# Fitting a nanobody to a Bacteroidia galectin

This site on a galectin from Bacteroidia mixes nonpolar helical side chains with charged groups and exposed loop backbone. A binder has to cover the nonpolar surface while finding partners for the polar groups it takes away from water.

Target sequence, possibly one domain of the protein: MVLSFNQNFPEKIINGTKIHTIHQDTTGRWKAGMKIQFATGARTEAYNQFHEAECTGVQDIEIRYTDMRGAVEIYIDGKHLGTWHRFMPPRSVNVADVLRLAVNDGFEGVTEFLNWFQRDFKGKVIHWTDVRY

Starting nanobody (VHH), 118 residues: EVQLQESGGGLVQAGGSLRLSCAASGSGLRIKMMGWYRQAPGKQREVVAVITAAGSIYYVDSVKGRFTISRDNAKNTVYLQMNSLKPEDTAVYYCNVYVIGSNPTDEWGKGTLVTVSS

A model of the two together, with the target as the first chain:
């Protein structure tokens, strides 16, 4: 099955900086053992497959924006991973775990990760390594 | 194989300063992030400070404004400057490096004891 990516991710996927991706996957199509075809320009004439791997697993992810003080809560498989306070970073909980999620998804840190996921989100972490949260 | 060499721990009076360093070496070493964790007696290991390869820095609340993390990319070395030390900073401090690979791995130092006397 095809996963389509923004142009800034292919190098990071190839060199091992990005080891999973976060997609809505509302129908639950992804599961362990499936072949991943990594592409840019999916469903366009500019389609370009740049890599292949095997899906090693899928975890549920939820990102919840709260109304108070810019707190963002992250859950993996229904368990609280951590809380990031955008305007009061010292109040953040489990900072290392949230940071690992962000850098493993190919971002420079949590700020860039949340600039990508700017609102409430439910979906899947699609893995192609053995890392789990 | 990654090797970590930590230094800089010891005994210091409250209000004093210490500087920790940790040098990472290994063939083909690529580091996603480096940091310092600490474990006080009877407590779980907690993050103190982390710096990413891109230079993004995070501190636990209790050390912000007192501790400074930095890195020397040429030497794959991370530093923790610890100022205005308090007795509650007493712990074993562990260097951590998170290394790029087919499965990224955590590499941990053996730890260096920091004791802050009142």
């Amino acid at each position: 099955m095809v996963l389509s990516f923004n142009q800034n991710f292919p190098e990071k996927i190839i060199n091992g900086t990005k080891i999973h991706t976060i997609h809505q996957d509302t129908t639950g199509r992804w599961k362990a053992g499936m072949k991943i075809q990594f592409a840019t320009g999916a469903r366009t004439e500019a389609y370009n497959q740049f890599h292949e791997a095997e899906c090693t697993g899928v975890q549920d992810i939820e990102i919840r924006y709260t109304d108070m003080r810019g707190a963002v809560e992250i859950y993996i498989d229904g368990k609280h991973l951590g809380t990031w306070h955008r305007f009061m970073p010292p109040r953040s909980v489990n900072v290392a775990d949230v940071l690992r999620l962000a850098v493993n998804d190919g971002f420079e840190g949590v700020t860039e990760f949340l600039n990508w996921f700017q609102r409430d989100f439910k979906g899947k972490v699609i893995h192609w390594t053995d890392v789990r949260y | 194989e990654v090797q970590l060499q930590e230094s800089g721990g010891g005994l210091v009076q409250a209000g004093g300063s210490l500087r920790l360093s940790c040098a990472a070496s290994g063939s083909g070493l690529r580091i996603k992030m480096m940091g310092w964790y600490r474990q006080a007696p009877g407590k779980q290991r907690e993050v103190v400070a982390v710096i990413t390869a891109a230079g993004s820095i995070y501190y636990v609340d209790s050390v912000k404004g007192r501790f400074t993390i930095s890195r020397d990319n040429a030497k794959n070395t991370v530093y923790l400057q610890m100022n205005s030390l308090k007795p509650e900073d007493t712990a074993v401090y562990y260097c951590n490096v998170y290394v790029i690979g087919s499965n990224p791995t955590d590499e941990w130092g053996k730890g260096t004891l920091v004791t802050v006397s009142s």

All structures and outcomes here are computed predictions, unconfirmed by experiment. Each round mutates the baseline, the best design so far, and is judged against it. Mutations are always in the binder, and numbering runs sequentially along each chain, with no antibody scheme.

## Round 1: p.Tyr58Asn

Binder Tyr58, in CDR2, lies against target Trp84, Val95, Leu99 and Val110 and hydrogen-bonds to the Val110 backbone. With asparagine here, the design is expected to be a weaker binder.

Asn58 reaches only Trp84 and Val95. The short amide probably covers too little of this nonpolar patch, and the baseline stays.

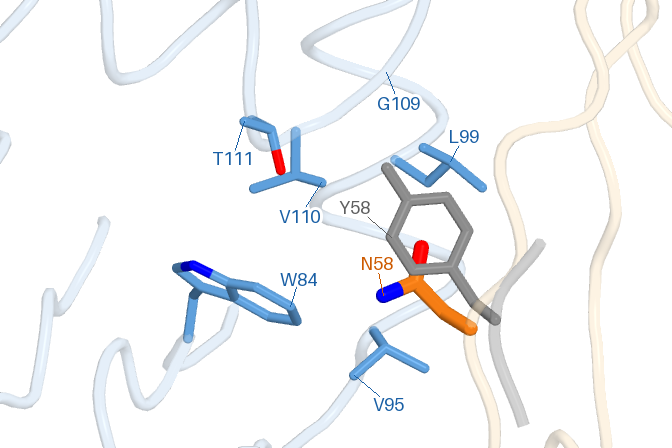
Binder p.Tyr58Asn beside target Trp84, Val95, Leu99 and Val110, with the old side chain gray, the new one orange and target residues blue. The close-ups each come from a single predicted structure, whose polar contacts are dashed; the discussion ignores those that don't recur across predictions.

## Round 2: p.Met33Leu

In CDR1, Met33 rests on the target's helical Leu99, Arg100 and Val103. The leucine variant is expected to be a weaker binder and is set aside.

Leu33 keeps Arg100 and Val103 but misses Leu99. Binder Ile100 gains contact with target Thr17, while binder Lys32 loses its hold on Thr17 and its hydrogen bond to target Asn104. Branching may shift the loop where flexible methionine fits easily.

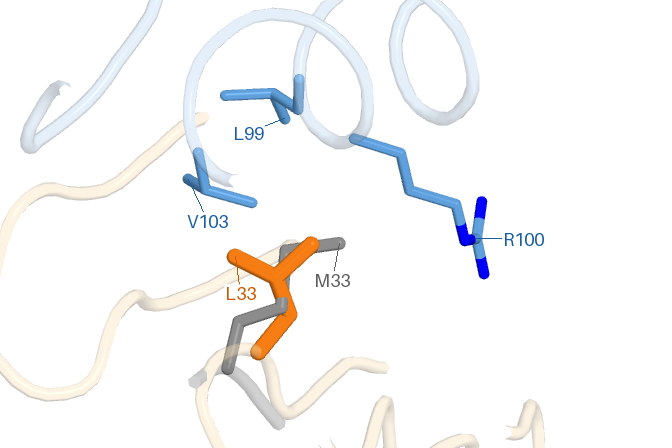
Binder p.Met33Leu with target Leu99, Arg100 and Val103.

## Round 3: p.Tyr58Trp

Tryptophan replaces the tyrosine that covers target Trp84, Val95, Leu99 and Val110. A much weaker binder is expected, so tyrosine remains.

The variant cannot be placed reliably on the target, leaving its contacts unknown. The indole may be too bulky for this space, and it lacks tyrosine's hydroxyl.

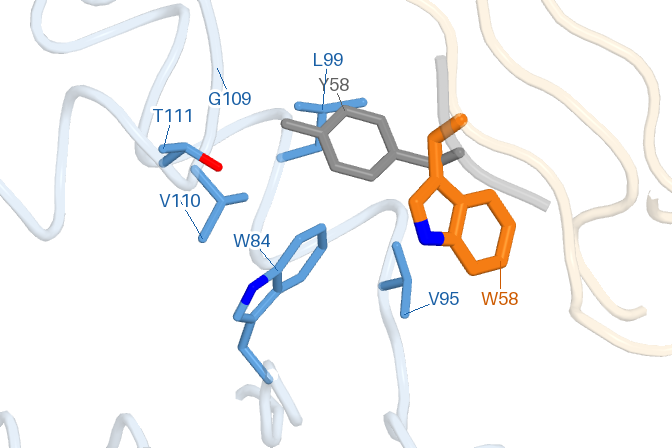
Binder p.Tyr58Trp among target Trp84, Val95, Leu99 and Val110.

## Round 4: p.Ala54Val + p.Asn96Leu

Ala54 in CDR2 touches target Glu108, and Asn96 in CDR3 hydrogen-bonds to target Arg100. Together, the mutations are expected to give a much weaker binder, and neither is kept.

No dependable complex emerges. Leucine's side chain cannot hydrogen-bond to arginine, and valine adds bulk beside glutamate, but this round cannot separate their effects.

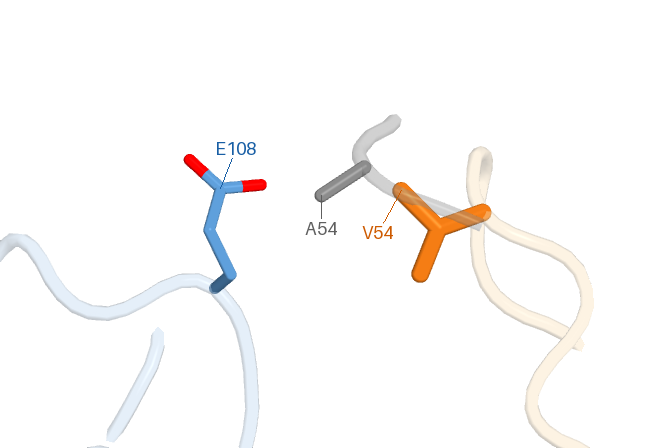
Binder p.Ala54Val next to target Glu108.

## Round 5: p.Ala54Val

The alanine touching target Glu108 now changes alone. This design is also expected to be a much weaker binder than the baseline.

Val54 still meets Glu108, but binder Thr52 loses its hydrogen bond to that residue's backbone, and binder Lys32 loses its bonds to target Thr17 and Asn104. The extra bulk plausibly displaces the loops. Valine could thus explain round 4 by itself, leaving the effect of Leu96 unknown.

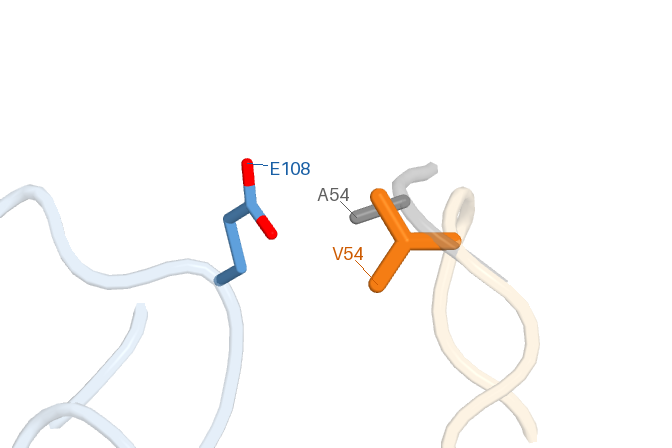
The single binder mutation p.Ala54Val with target Glu108.

## Round 6: p.Met33Glu

Glutamate takes the place of the methionine lying across target Leu99, Arg100 and Val103. The result is expected to be a much weaker binder, and Met33 stays.

Its position on the target is uncertain. Although Arg100 offers an opposite charge, burying a carboxylate beside leucine and valine probably costs more than a salt bridge could repay.

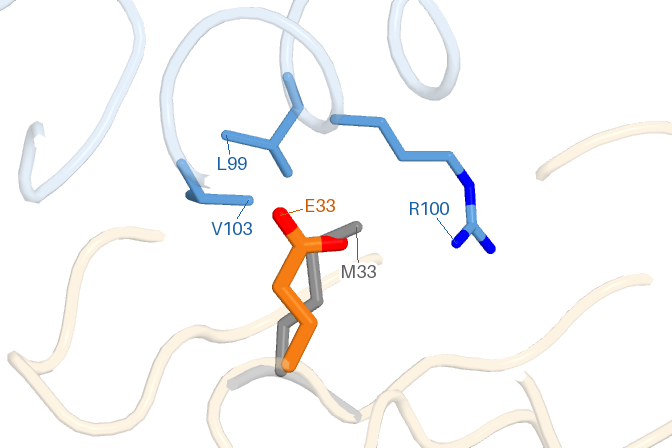
Binder p.Met33Glu laid onto the earlier design's pose, with target Leu99, Arg100 and Val103.

## Round 7: p.Tyr58Asp + p.Ser102Arg

Binder Tyr58 covers the patch around target Trp84, whereas Ser102 in CDR3 only grazes target Thr129. The double mutant is expected to be a far weaker binder and is dropped.

The prediction settles on no trustworthy arrangement. Aspartate seems poorly suited to a nonpolar patch, though the arginine may contribute too.

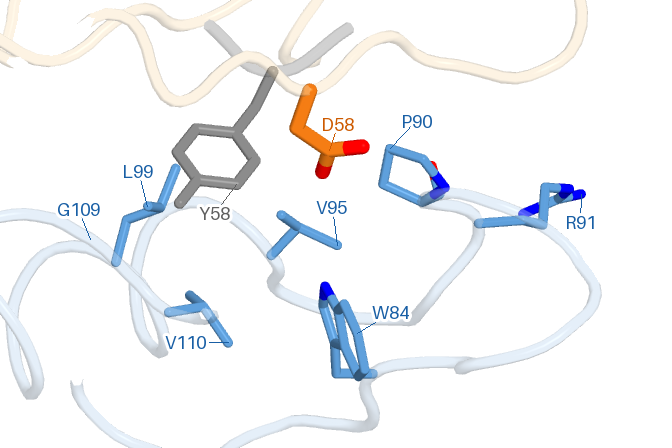
Binder p.Tyr58Asp with target residues including Trp84, Val95, Leu99 and Val110.

## Round 8: p.Asp106Ser

Asp106 in CDR3 forms a salt bridge with target Arg100. Changing it to serine is expected to make a much weaker binder, so aspartate is retained.

New contacts cannot be assigned with confidence. Serine is shorter and uncharged, which suggests that charge pairing with Arg100 is an important anchor.

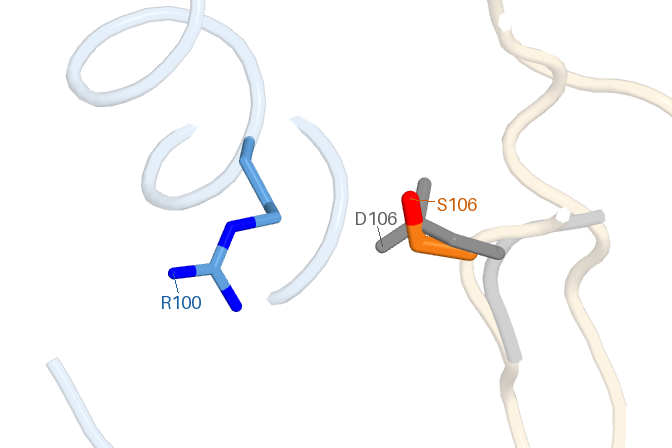
Binder p.Asp106Ser and target Arg100.

## Round 9: p.Asn103Pro

Asn103 in CDR3 sits against target Asp130, hydrogen-bonding to its side chain and backbone. With proline, the design is expected to be a stronger binder, and it becomes the baseline.

Pro103 only brushes target Thr129, Asp130 and Val131, and binder Asp61 loses contact with target Pro90. The contacts do not explain the gain. Proline may restrict CDR3 to a shape that suits the site.

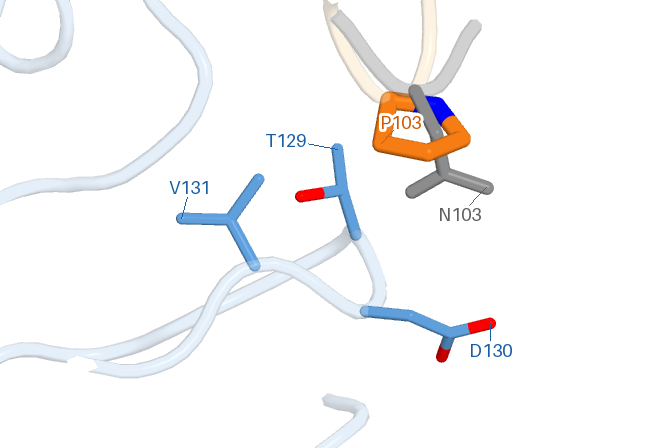
Binder p.Asn103Pro near target Thr129, Asp130 and Val131.

## Round 10: p.Lys32Tyr + p.Asp106Arg

Binder Lys32 hydrogen-bonds to target Asn104 and the Thr17 backbone, while binder Asp106 pairs with target Arg100. A far weaker binder is expected from this pair, and the baseline holds.

No reliable binding geometry is found. Arg106 would bring like charges together, consistent with round 8, and tyrosine may not reproduce lysine's bonds. Their separate shares are unknown.

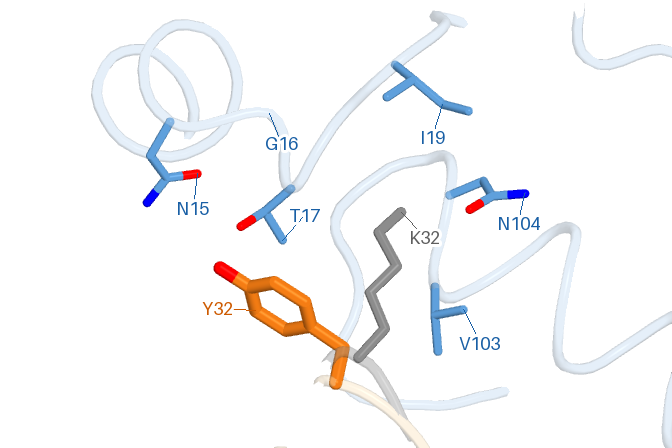
Binder p.Lys32Tyr laid onto the earlier design's pose, with target Gly16, Thr17, Val103 and Asn104.

## Round 11: p.Ser56Tyr

Ser56 in CDR2 makes only marginal contact with target Glu108. The tyrosine variant is expected to be a weaker binder and is not carried forward.

Tyr56 does reach target Trp84, Leu99 and Gly109, so added contact alone does not account for the result. Its hydroxyl may be poorly accommodated, or its ring may compete with binder Tyr58 for the same patch.

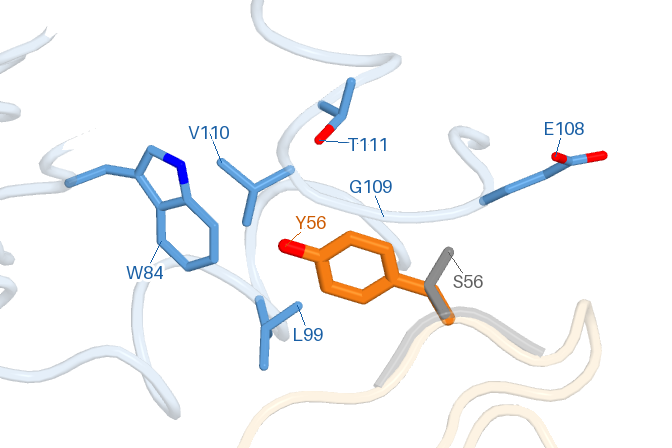
Binder p.Ser56Tyr with target Trp84, Leu99, Glu108 and Gly109.

## Round 12: p.Tyr58Ile + p.Ile100Tyr

In the current baseline, binder Tyr58 touches target Trp84, Val95 and Leu99, and Ile100 in CDR3 touches target Gly16. The combination is expected to be a stronger binder, and both mutations join Pro103 in the baseline.

Ile58 keeps those contacts and adds target Ala96. Tyr100 lies against Gly16 and target Thr17, hydrogen-bonding to the latter. Binder Thr52 gains target Val103, while binder Tyr98 loses its close packing against target Asn104. A compact hydrophobe may fit the helix better and tyrosine may secure the loop, but neither effect is isolated.

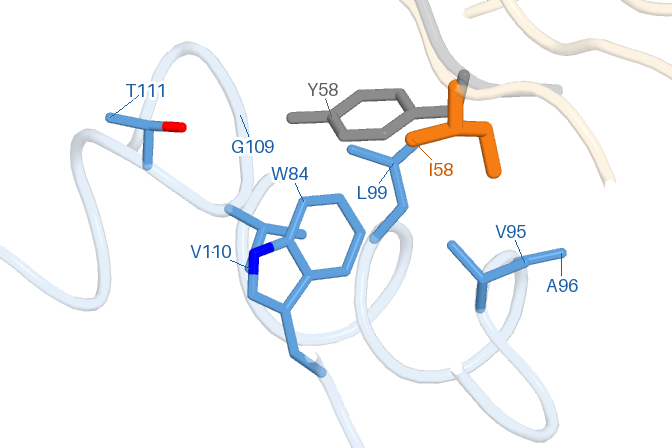
Binder p.Tyr58Ile against target Trp84, Val95, Ala96 and Leu99.

## Round 13: p.Tyr98Leu + p.Tyr100Met

Binder Tyr98 leans on target Arg100 and hydrogen-bonds to target Asn104; binder Tyr100 engages target Gly16 and Thr17. Replacing both is expected to yield a much weaker binder, so the tyrosines stay.

The modelled complex is too uncertain to read. Both positions lose a ring and a hydroxyl, which probably suit these polar surfaces, though either loss could dominate.

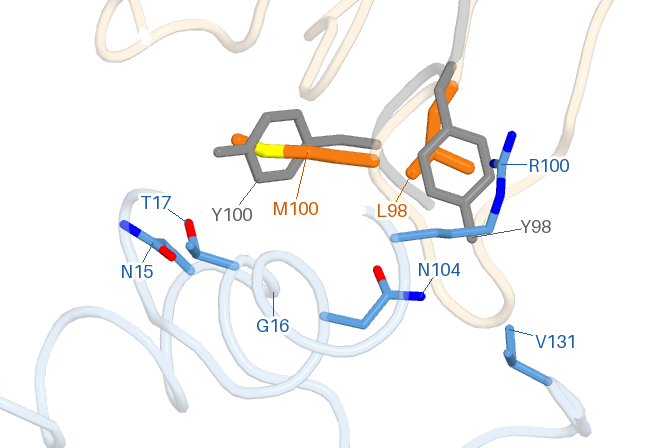
Binder p.Tyr98Leu + p.Tyr100Met with target Gly16, Thr17, Arg100 and Asn104.

## Round 14: p.Ala54Lys + p.Pro104Val

Binder Ala54 adjoins target Glu108, and Pro104 in CDR3 nestles against target Ile19 and Val131. This variant is expected to be a far weaker binder and is discarded.

It has no well-defined placement. Lysine may crowd position 54, as valine seems to, despite a charge complementary to Glu108. Removing proline could also loosen CDR3.

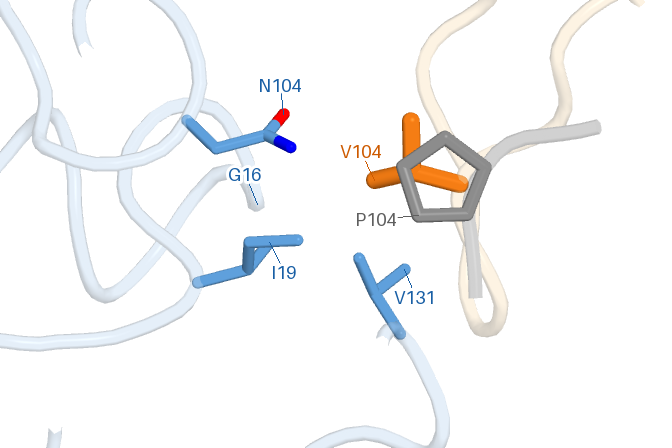
Binder p.Pro104Val near target Gly16, Ile19, Asn104 and Val131.

## Round 15: p.Pro103Gly

Glycine replaces the proline that skims target Thr129, Asp130 and Val131. The expectation is a weaker binder, and proline is kept.

Gly103 makes the same faint contacts, while binder Thr52 loses target Val103. Since glycine frees the backbone, proline's advantage over both glycine and asparagine plausibly lies in loop shape.

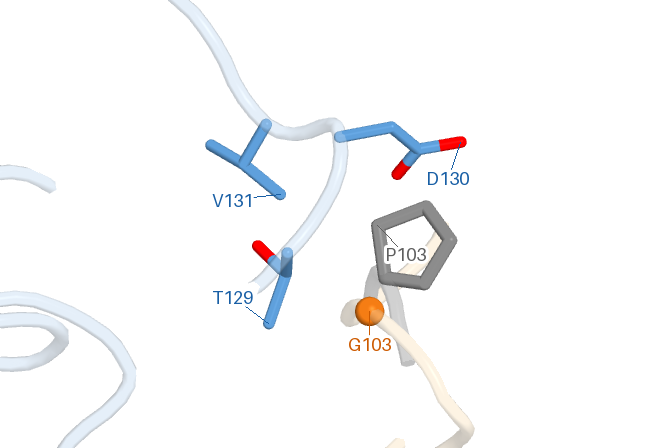
Binder p.Pro103Gly beside target Thr129, Asp130 and Val131.

## Round 16: p.Thr52Asn

Thr52 in CDR2 contacts target Leu99 and Val103 and hydrogen-bonds to the target's Glu108 backbone. Asparagine is expected to make this a much weaker binder, leaving the baseline unchanged.

Asn52 preserves the hydrogen bond but loses the nonpolar contacts. Binder Val50 also parts from Leu99, and binder Ile58 from target Ala96. Threonine's methyl group probably helps seat CDR2 on the helix.

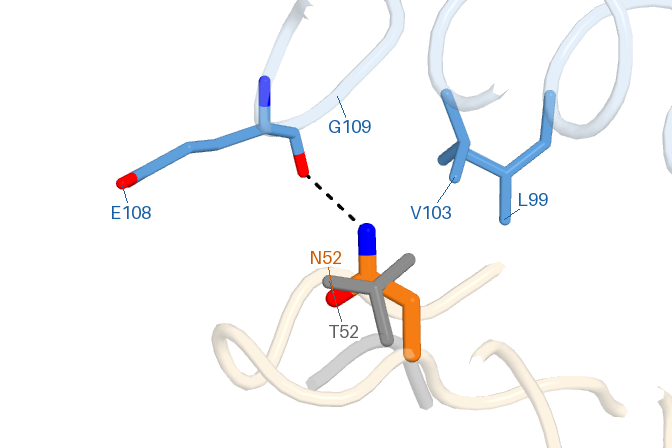
Binder p.Thr52Asn with target Leu99, Val103, Glu108 and Gly109.

## Round 17: p.Thr52Asn + p.Tyr100Leu

The same change beside target Leu99, Val103 and Glu108 is paired with replacement of the tyrosine on target Gly16 and Thr17. Again a much weaker binder is expected, and neither mutation is adopted.

No credible pose is available. Asn52 is already damaging alone, so the cost of Leu100, which lacks a hydroxyl to offer Thr17, cannot be judged.

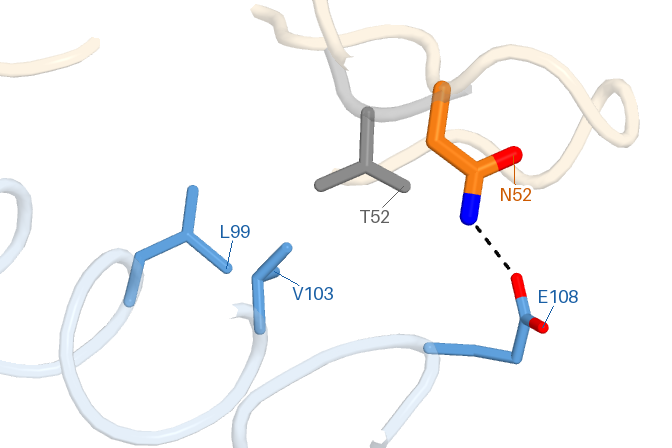
Binder p.Thr52Asn near target Leu99, Val103 and Glu108.

## Round 18: p.Ser56Phe

In this baseline, binder Ser56 hydrogen-bonds to the backbone of target Glu108. The phenylalanine variant is expected to be a stronger binder and becomes the baseline.

Phe56 trades that bond for contact with target Trp84, Leu99, Gly109 and Val110. Unlike tyrosine in round 11, it has no hydroxyl to bury, and its binder neighbor is the smaller Ile58. Either difference could explain the opposite outcomes.

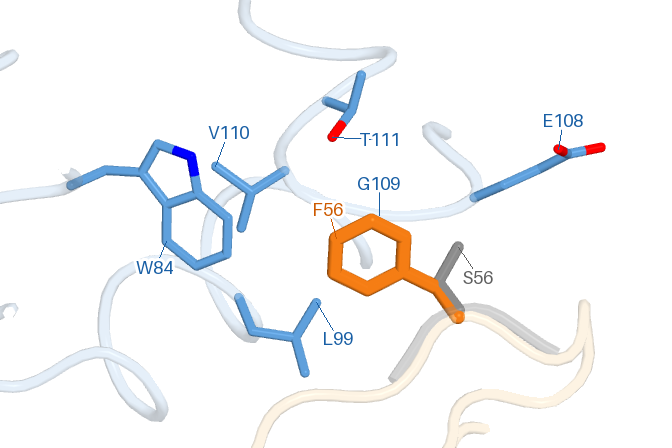
Binder p.Ser56Phe against target Trp84, Leu99, Gly109 and Val110.

## The resulting design and what the target wants

The best design carries p.Ser56Phe + p.Tyr58Ile + p.Ile100Tyr + p.Asn103Pro. It is expected to be a much stronger binder than the starting nanobody, and its interface is predicted with confidence.

Final sequence: EVQLQESGGGLVQAGGSLRLSCAASGSGLRIKMMGWYRQAPGKQREVVAVITAAGFIIYVDSVKGRFTISRDNAKNTVYLQMNSLKPEDTAVYYCNVYVYGSPPTDEWGKGTLVTVSS

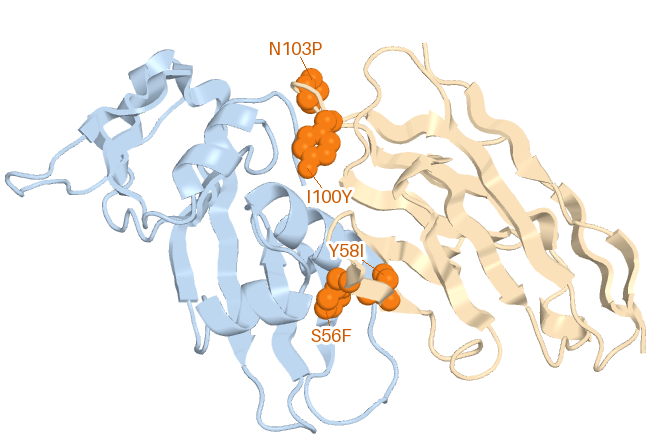
The whole final complex, with the target pale blue, the binder pale orange and side chains that differ from the start as orange spheres.

The predictions favor closely fitted nonpolar cover around target Trp84, Val95, Leu99 and Val103. The binder supplies it through aromatic Phe56, compact Ile58, flexible Met33 and Thr52, which combines packing with a backbone hydrogen bond. Binder position 54 does best as a small alanine.

Around that core, they favor specific polar partners: acidic binder Asp106 for target Arg100, binder Lys32 and Tyr98 for target Asn104, and binder Tyr100 for target Thr17. Of these, only Asp106 is tested alone. Proline is preferred at binder position 103, probably for loop shape.

The predictions argue against asparagine or tryptophan at binder position 58, leucine or glutamate at 33, asparagine at 52, added bulk at 54 and loss of the charge at 106. Extra contacts alone are a poor guide here, so each side chain is best judged together with its neighbors and the loop that carries it.